Reading the interface between a minibinder and a sigma factor domain

The target, an RNA polymerase sigma factor 70 region 4 type 2 domain-containing protein from Sorangium cellulosum (possibly one domain of it): MSERAPGELTVEALYDAHADYVYRSLRRLGVVEANLPDALQEVFVVVHRRLGEFHAHAYVKQWLFVIALRVARNSRRTLVRRKPEREALAAGVDPDSLAAERSDGPFERAARAEEIRLFYSLLETLDDDKREVFVLAELEQMSVPEIADTLSLNVNTVYSRLRAARQAFERALSRCRAQQNMGSPR

The starting binder, a 64-residue minibinder: MRELDRALIDVLLDILEERIERIRAAGGGDDPETRKRIRKAVRRFLKFMKRLFDVLDEAERRSR

The two are predicted to dock like this:
Amino acid sequence: MSERAPGELTVEALYDAHADYVYRSLRRLGVVEANLPDALQEVFVVVHRRLGEFHAHAYVKQWLFVIALRVARNSRRTLVRRKPEREALAAGVDPDSLAAERSDGPFERAARAEEIRLFYSLLETLDDDKREVFVLAELEQMSVPEIADTLSLNVNTVYSRLRAARQAFERALSRCRAQQNMGSPR
Amino acid sequence: MRELDRALIDVLLDILEERIERIRAAGGGDDPETRKRIRKAVRRFLKFMKRLFDVLDEAERRSR
């Protein structure tokens, strides 16, 4: 019988298994591309400090997501235009290297990076409060009660904010389509 | 396929794949309850994608 106890999990094992998920979660939550390596490192610093508190292996990604959420909120306040020394500390965490597990060539990686940038530019049109509820509801598929607990909001506030977030995202889509029609014939 | 449409499809399908992987990890594999959770997640995701493409279709009609 394999050892499933919390003490069997190491920060290195969690990083190896989940760094890509954490990286993508941070980006979805509004961390700008230049700050993603530092934010990813900060998540795993928190994991290192709190690994002894974690008891349920089956919920590890949800636990990591909650840590990523808190790091993303802090990044929006403090991590504006990260400096090269932080990039050196995270040199082993390159967005392209995390994506390279898909056996892509250089052309496919560049096309995918551009698609990713376009999608996240739509999310960036939402203010932070709307983006958080939108990501949790639509991308993470959390229930409204779960979102309320996670963000320390009442349920009615989550419903109202999610409605507004959906409307804002849909307006961003419409504007982007209109720009495509003007810049790309037919 | 237009750049925006492709971005939505590719990025959202990556997100769905990550969601499915997480559901499998939590359930320990391929048991009936895990398959049911995956089917529900896919259904919700497809409704979300359909809504987004309905918005794009409406925007296209207004541009003409």
């Amino acid at each position: 019988m394999s050892e499933r106890a919390p003490g069997e999990l190491t920060v290195e094992a969690l990083y190896d298994a989940h760094a890509d998920y954490v990286y993508r979660s941070l980006r979805r939550l509004g961390v700008v591309e230049a700050n993603l390596p530092d934010a990813l490192q900060e998540v795993f610093v928190v994991v290192h400090r709190r690994l002894g508190e974690f008891h349920a292996h089956a919920y590890v990604k949800q636990w990591l997501f909650v840590i990523a959420l808190r790091v993303a909120r802090n990044s929006r306040r403090t991590l504006v235009r990260r400096k090269p020394e932080r990039e050196a500390l995270a040199a082993g965490v390159d967005p392209d290297s995390l994506a390279a597990e898909r056996s892509d060539g250089p052309f496919e990686r560049a096309a995918r990076a551009e698609e990713i940038r376009l999608f996240y530019s739509l999310l960036e049109t939402l203010d932070d409060d709307k983006r958080e509820v939108f990501v949790l509801a639509e991308l993470e598929q959390m229930s409204v009660p779960e979102i309320a607990d996670t963000l320390s909001l009442n349920v009615n506030t989550v419903y109202s904010r999610l409605r507004a977030a959906r409307q804002a995202f849909e307006r961003a889509l419409s504007r982007c389509r209109a720009q495509q029609n003007m810049g790309s014939p037919r | 396929m237009r750049e925006l449409d492709r971005a939505l499809i590719d990025v959202l399908l990556d997100i769905l794949e990550e969601r499915i992987e997480r559901i499998r990890a939590a359930g320990g594999g391929d048991d009936p309850e895990t398959r049911k959770r995956i089917r529900k997640a896919v259904r919700r995701f497809l409704k979300f994608m359909k809504r987004l493409f309905d918005v794009l279709d409406e925007a296209e009609r207004r541009s003409r």

The binder's two helices lie across a mostly helical site. Its nonpolar center includes target Leu118, Phe119, Phe169 and Leu173, bordered by charged target residues such as Arg24, Arg28, Arg112, Glu115 and Arg177. Every structure and outcome here comes from computation, not from a lab measurement.

Each design makes several swaps in the parent sequence, the best binder so far. Swapped residues are always the binder's.

1. What's the verdict on Glu3 to Asn, Ala41 to Gly and Arg44 to Leu? Unfavorable, with weaker predicted binding. In the second helix, Ala41 and Arg44 both hydrogen-bond to target Gln141, whereas Gly and Leu only graze it. Asn3, in the first helix, avoids a like-charge clash with target Glu114 but loosens against target Leu118. The lost polar contacts may outweigh that relief.

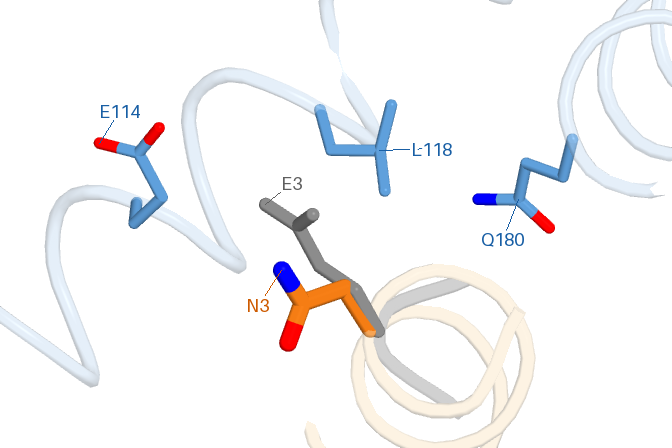
Glu3 to Asn near target Glu114, Leu118 and Gln180, with the old side chain gray, the new one orange and target residues blue. The close-ups each come from a single predicted structure, whose polar contacts are dashed; the text follows the consensus of the predictions, so the two can differ.

2. Suppose the budget covers only designs that improve binding: do Asp14 to Glu, Glu18 to Gly, Ala26 to Lys and Leu52 to Ile qualify? They don't; predicted binding falls sharply. Gly18 gives up salt bridges to target Arg24 and Arg28, and glycine tends to destabilize a helix. Glu14 trades target Arg112 for Arg24, Lys26 reaches target Tyr59, and Ile52 still meets target Phe169 and Leu173. Position 18 is the likeliest culprit.

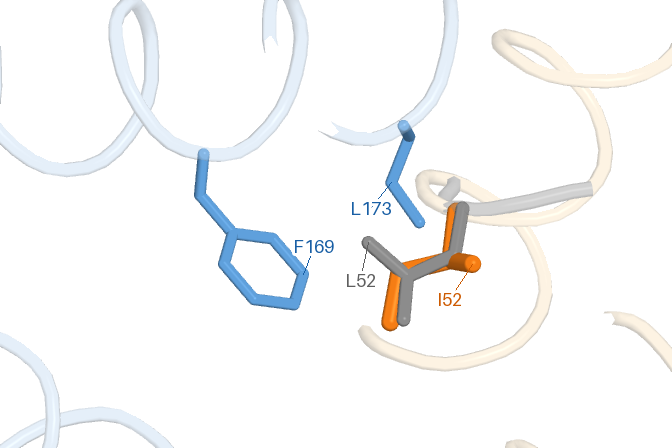
Leu52 to Ile beside target Phe169 and Leu173.

3. With Arg2 to Thr, Val11 to Asn and Arg22 to Tyr, is the binder stronger or weaker than the parent sequence? Far weaker, by prediction, and without a reliable placement. The parent's Val11 rests against target Ile116 and Phe119, a greasy surface poorly suited to an amide. Arg2's hydrogen bond to target Asn181 and Arg22's salt bridge to target Glu140 are also at stake.

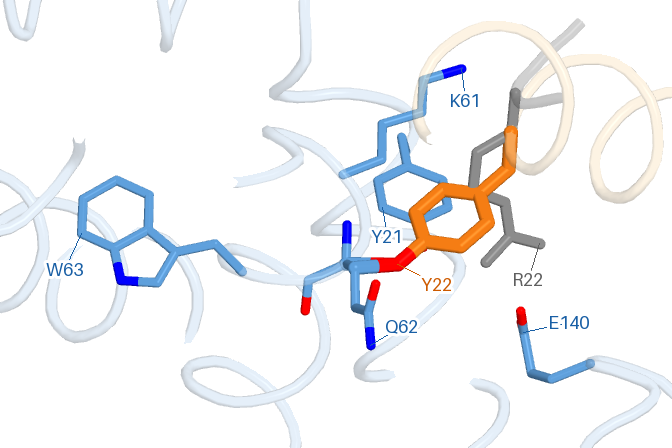
Arg22 to Tyr near target Tyr21, Lys61 and Glu140.

4. What's the verdict on Leu4 to Met, Ile15 to Phe, Ala26 to Met and Ala59 to Ser? Strongly unfavorable for predicted binding. Met4 leaves target Leu173 for Arg177 and Gln180, while Ser59, in the second helix, loses target Ser174. Phe15 adds target Phe119, and Met26 skims target Gln62. Bulkier side chains may unseat the first helix, but the contacts don't explain so large a drop.

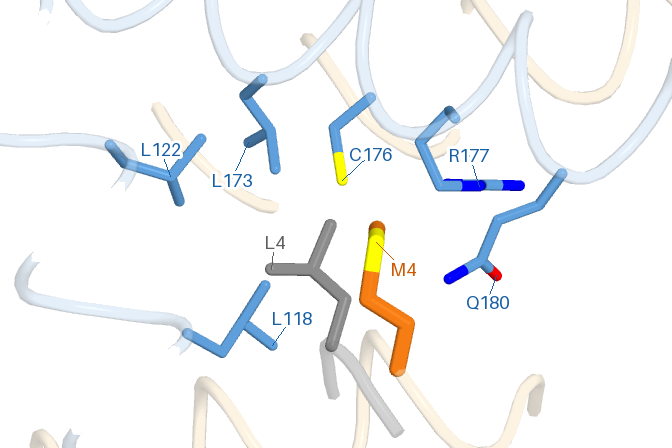
Leu4 to Met among target Leu118, Leu173, Cys176 and Gln180.

5. Do Leu12 to Ile, Arg19 to Gln and Glu21 to Gly earn a place in the budget? They don't; predicted binding goes down. Ile12 eases away from target Phe119, although Gln19 gains a hydrogen bond to the backbone of target Leu139. Position 21 has no lasting partner either way. Glycine and branched isoleucine both favor helices less than the residues they replace, which may weaken the first helix.

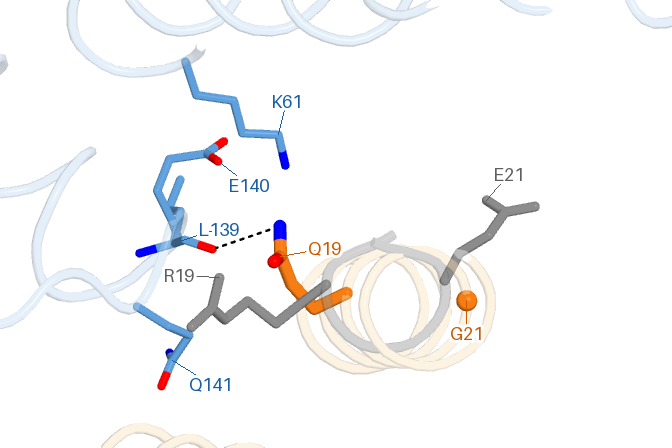
Arg19 to Gln and Glu21 to Gly near target Lys61, Leu139 and Gln141.

6. Do Ile15 to Ala, Glu18 to Asp, Arg22 to Glu and Glu60 to Asp make a stronger binder or a weaker one? Neither; it is predicted to bind about equally. Ala15 keeps target Leu139 but loses Arg28, and Asp18 preserves its salt bridges. Asp60 adds a hydrogen bond to target Asn181, while Glu22 turns attraction to target Glu140 into repulsion. Gains and losses may cancel.

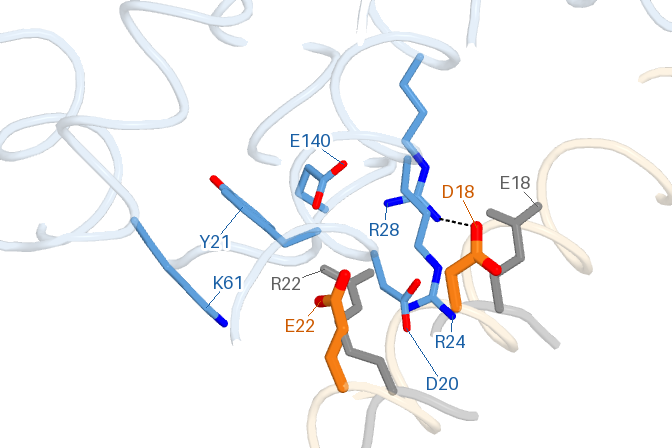
Arg22 to Glu and Glu18 to Asp near target Arg24, Arg28 and Glu140.

7. What's the verdict on Glu3 to Pro, Ala7 to Glu, Phe48 to Leu and Glu60 to Asp? Unfavorable: modelled binding weakens. Pro3 loses touch with the target, and Leu48, smaller than the ring it replaces, no longer reaches target Phe134. Glu7 gains contacts but puts an acid beside target Glu115 and nonpolar Leu118. Asp60 again finds target Asn181, apparently too little to compensate.

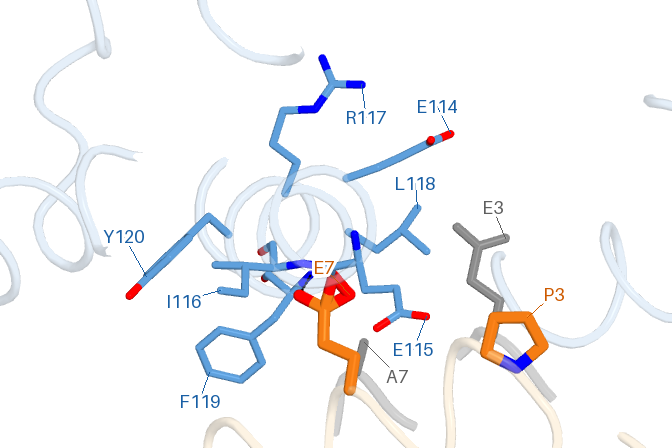
Ala7 to Glu and Glu3 to Pro along target Glu114, Glu115, Leu118 and Phe119.

8. Are Glu3 to Arg, Arg44 to Asn, Glu60 to Asp and Ser63 to Asp worth the budget? They are; predicted binding goes up, and this becomes the parent sequence. Arg3 removes the repulsion with target Glu114, though it touches the target only lightly. Asn44 remains hydrogen-bonded to target Gln141. At the second helix's end, Asp60 retains the salt bridge to target Arg177, and both new aspartates hydrogen-bond to target Asn181. Better charge matching is plausible, but no swap is isolated.

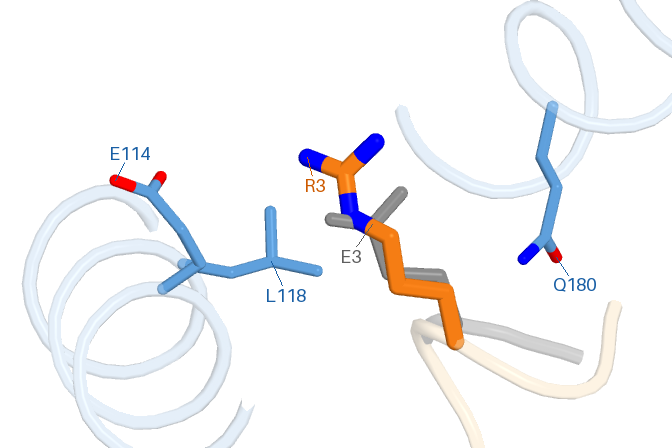
Glu3 to Arg near target Glu114, Leu118 and Gln180.

9. Is a design with Val11 to Ile, Ile15 to Met, Glu18 to Lys and Ala25 to Lys stronger or weaker? The prediction is much weaker, with no dependable bound structure. Lys18 puts a positive charge where the parent's acid pairs with target Arg24 and Arg28, so repulsion is a reasonable suspect. The swaps at 11 and 15 also reshape the first helix's nonpolar face.

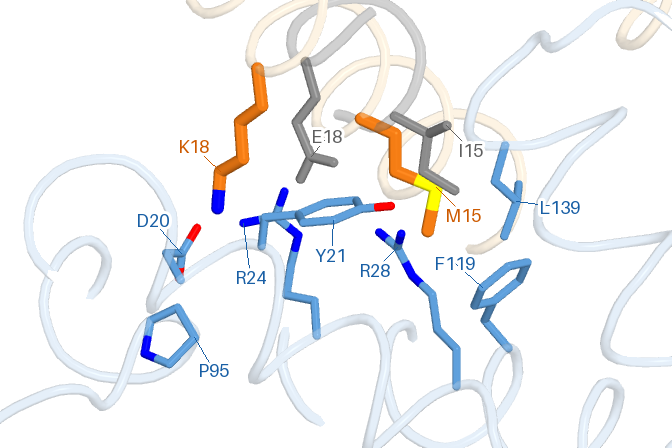
Glu18 to Lys and Ile15 to Met near target Arg24, Arg28 and Leu139.

10. What's the verdict on Ile15 to Ala, Glu18 to Asp and Arg22 to Asp? Favorable: predicted binding improves, and the parent sequence takes these swaps too. Asp22 gives up target Tyr21 and Glu140, settles against target Tyr59 and Lys61, and hydrogen-bonds to the backbone of target Val60, Lys61 and Gln62. A carboxylate suits the exposed amides at a helix's start. Asp18 now bridges target Arg24 and Lys61, and Ala15 keeps target Leu139. Design 6 shares the swaps at 15 and 18, which hints at Asp22, but its background differs.

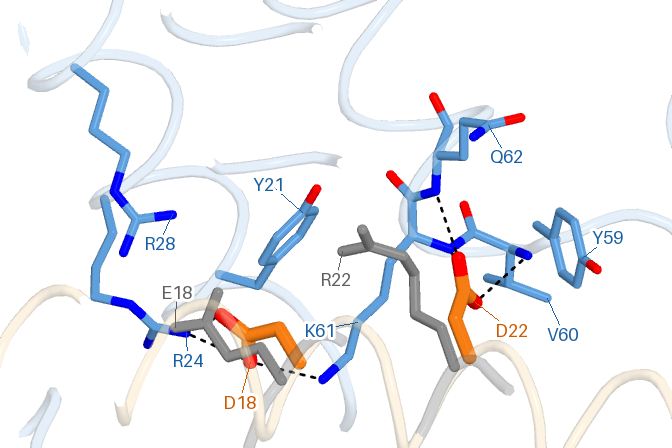
Arg22 to Asp and Glu18 to Asp with target Arg24, Tyr59, Val60, Lys61 and Gln62.

11. Do Leu16 to Ala, Asp22 to Glu, Leu52 to Arg and Asp60 to Ser qualify for the budget? They don't; predicted binding drops steeply, and the binder's position becomes uncertain. Arg52 brings a charge to where leucine lies against target Phe169 and Leu173, probably a costly burial. Ser60 also cannot form a salt bridge with target Arg177.

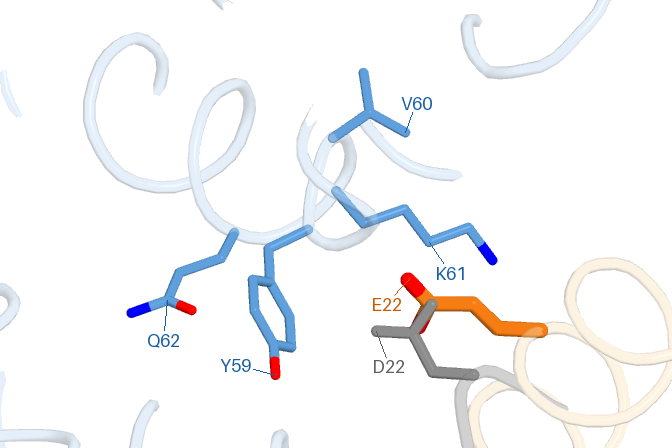
Asp22 to Glu beside target Tyr59, Val60, Lys61 and Gln62.

12. Stronger or weaker: Leu4 to Phe, Arg19 to Thr, Phe48 to Tyr and Leu56 to Phe? Far weaker in the model, which finds no convincing fit. The parent's Leu4 and Leu56 converge from separate helices on target Leu173 and Arg177, where rings may be too bulky. Tyr48 adds a hydroxyl near target Phe134, and Thr19 shortens a side chain that reaches target Tyr59.

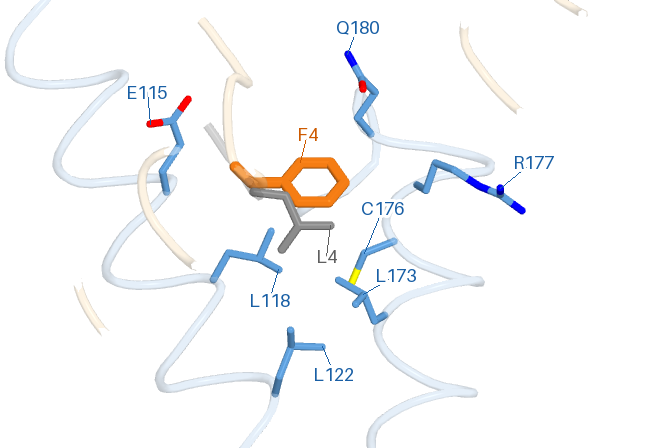
Leu4 to Phe among target Leu118, Leu173, Cys176 and Arg177.

13. What's the verdict on Leu4 to Ile, Asp10 to Glu, Val11 to Glu and Arg37 to Lys? Very unfavorable, with much weaker predicted binding. Glu11 gains salt bridges to target Arg28 and Arg112, but sets a charge against target Phe119, which may cost more than they repay. Ile4 loses target Leu173, Glu10 loses its bridge to target Arg112, and Lys37 keeps a hydrogen bond to target Tyr59.

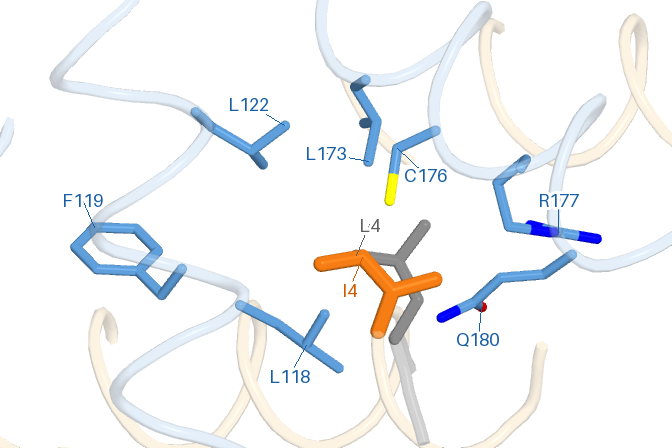
Leu4 to Ile among target Leu118, Leu122, Leu173 and Cys176.

14. Would the budget cover Arg6 to Asn, Leu12 to Tyr, Asp14 to Gln and Arg51 to Tyr? No; predicted binding is far worse, and no trustworthy arrangement emerges. Neutral amides at 6 and 14 cannot keep the salt bridges to target Glu115 and Arg112. Tyr51 would remove a repulsion with target Arg166, but it and Tyr12 may crowd the interface.

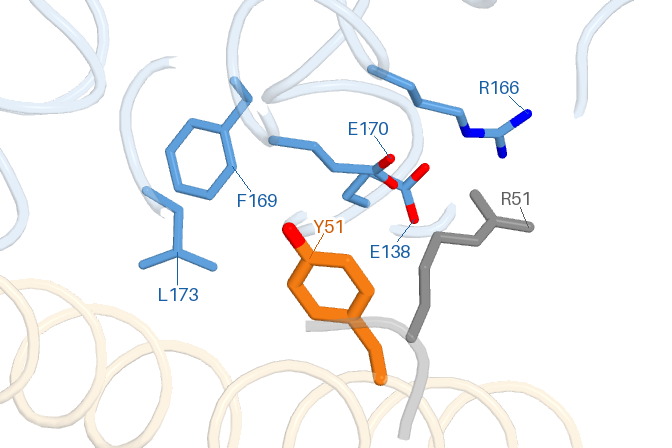
Arg51 to Tyr, laid onto the earlier design's pose, near target Glu138, Arg166 and Glu170.

15. Do Asp5 to Glu, Asp10 to Phe and Asp22 to Glu give a stronger binder or a weaker one? A weaker one, as computed. Glu5 still pairs with target Arg177, and Glu22 keeps the backbone hydrogen bonds. Phe10 escapes repulsion from target Glu115 but surrenders its salt bridge to target Arg112, as does binder Asp14. Leaving that arginine without these partners may explain the decline.

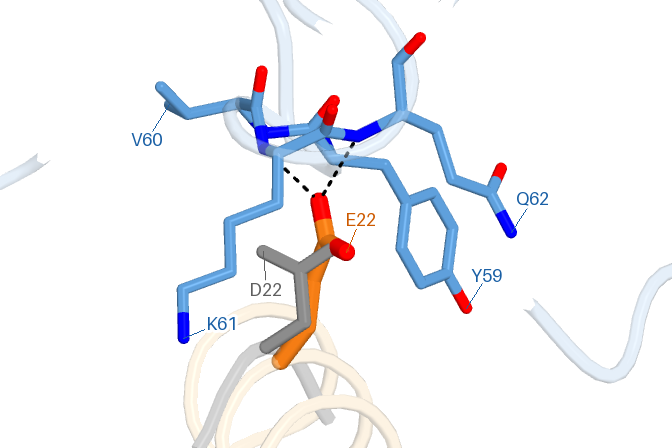
Asp22 to Glu against target Tyr59, Val60, Lys61 and Gln62.

16. What's the verdict on Arg2 to Gly, Asp14 to Glu, Asp22 to Asn and Arg37 to Lys? Neutral: predicted binding is roughly unchanged. Gly2, before the first helix, sheds both a hydrogen bond to target Asn181 and repulsion from target Arg177. Glu14 switches from target Arg112 to Arg28. Asn22 holds only target Lys61, and Lys37 leaves target Tyr59. The contacts don't show why these losses cost so little.

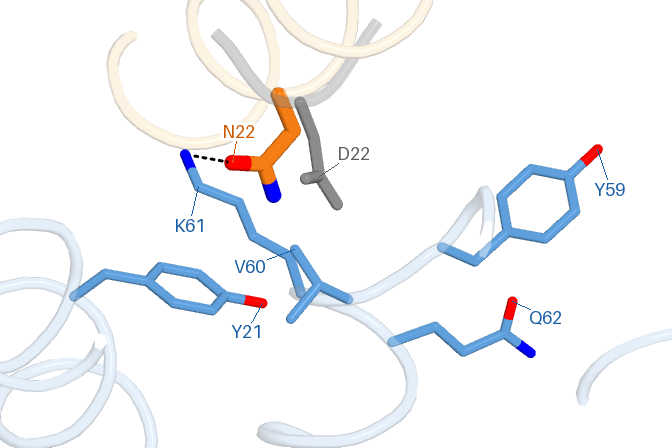
Asp22 to Asn near target Tyr59, Lys61 and Gln62.

17. Do Arg3 to Ile, Asp22 to Glu, Arg37 to Lys and Asp63 to Ser merit the budget? They don't; predicted binding declines. Ile3 adds nonpolar contact with target Leu118 but forfeits the salt bridge the parent's Arg3 now makes with target Glu114. Glu22 loses the backbone hydrogen bonds this time, Lys37 leaves target Tyr59, and Ser63 stays with target Asn181. Weaker polar anchoring at both ends of the first helix may be responsible.

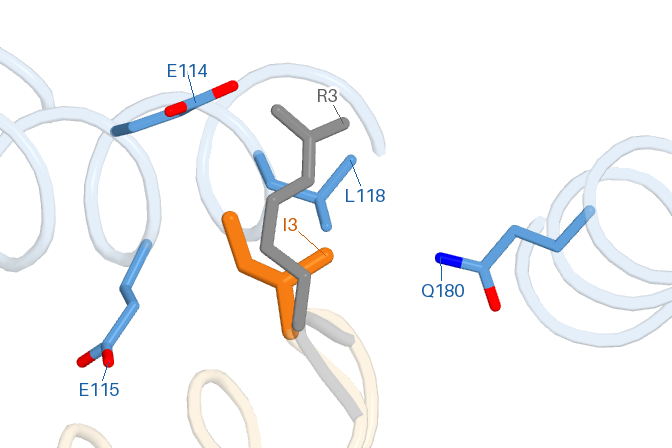
Arg3 to Ile near target Glu114, Glu115 and Leu118.

The best overall is design 10, which includes the swaps of design 8. It is predicted to bind far better than the start, with a confidently modelled interface: MRRLDRALIDVLLDALEDRIEDIRAAGGGDDPETRKRIRKAVRNFLKFMKRLFDVLDEADRRDR

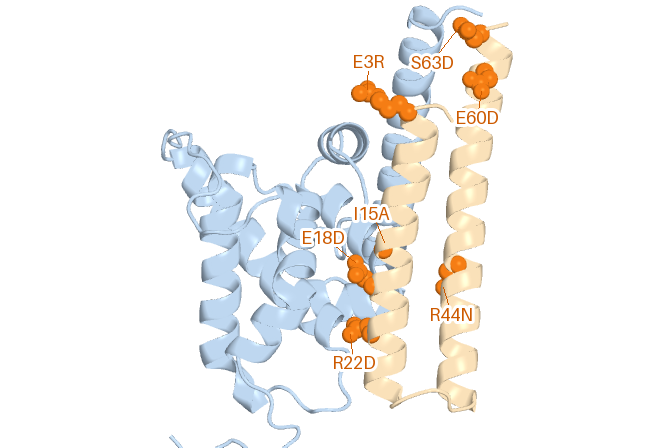
The whole final complex, with the target pale blue, the binder pale orange and side chains that differ from the start as orange spheres.

What does this target want from a binder? The predictions favor a nonpolar center: Leu4, Leu8, Val11, Leu52 and Leu56 against target Leu118, Phe119, Phe169 and Leu173, with Phe48 on target Phe134. Alanine suffices at 15.

Around that center, they favor matched charges. Binder acids at 10 and 14 meet target Arg112, one at 18 meets target Arg24 and Lys61, and those at 5 and 60 meet target Arg177. Binder Arg3 and Arg6 answer target Glu114 and Glu115. Short polar side chains complete the rim: Asp22 at the backbone of target residues 60 to 62 (a design with Asn scores comparably), Asn44 at target Gln141, and Asp60 and Asp63 at target Asn181.

The predictions disfavor designs with polar or charged residues at 11 or 52, larger rings crowded into the center, glycine within the helices, or no acid at 18. Since swaps always come in groups, each of these preferences is an inference.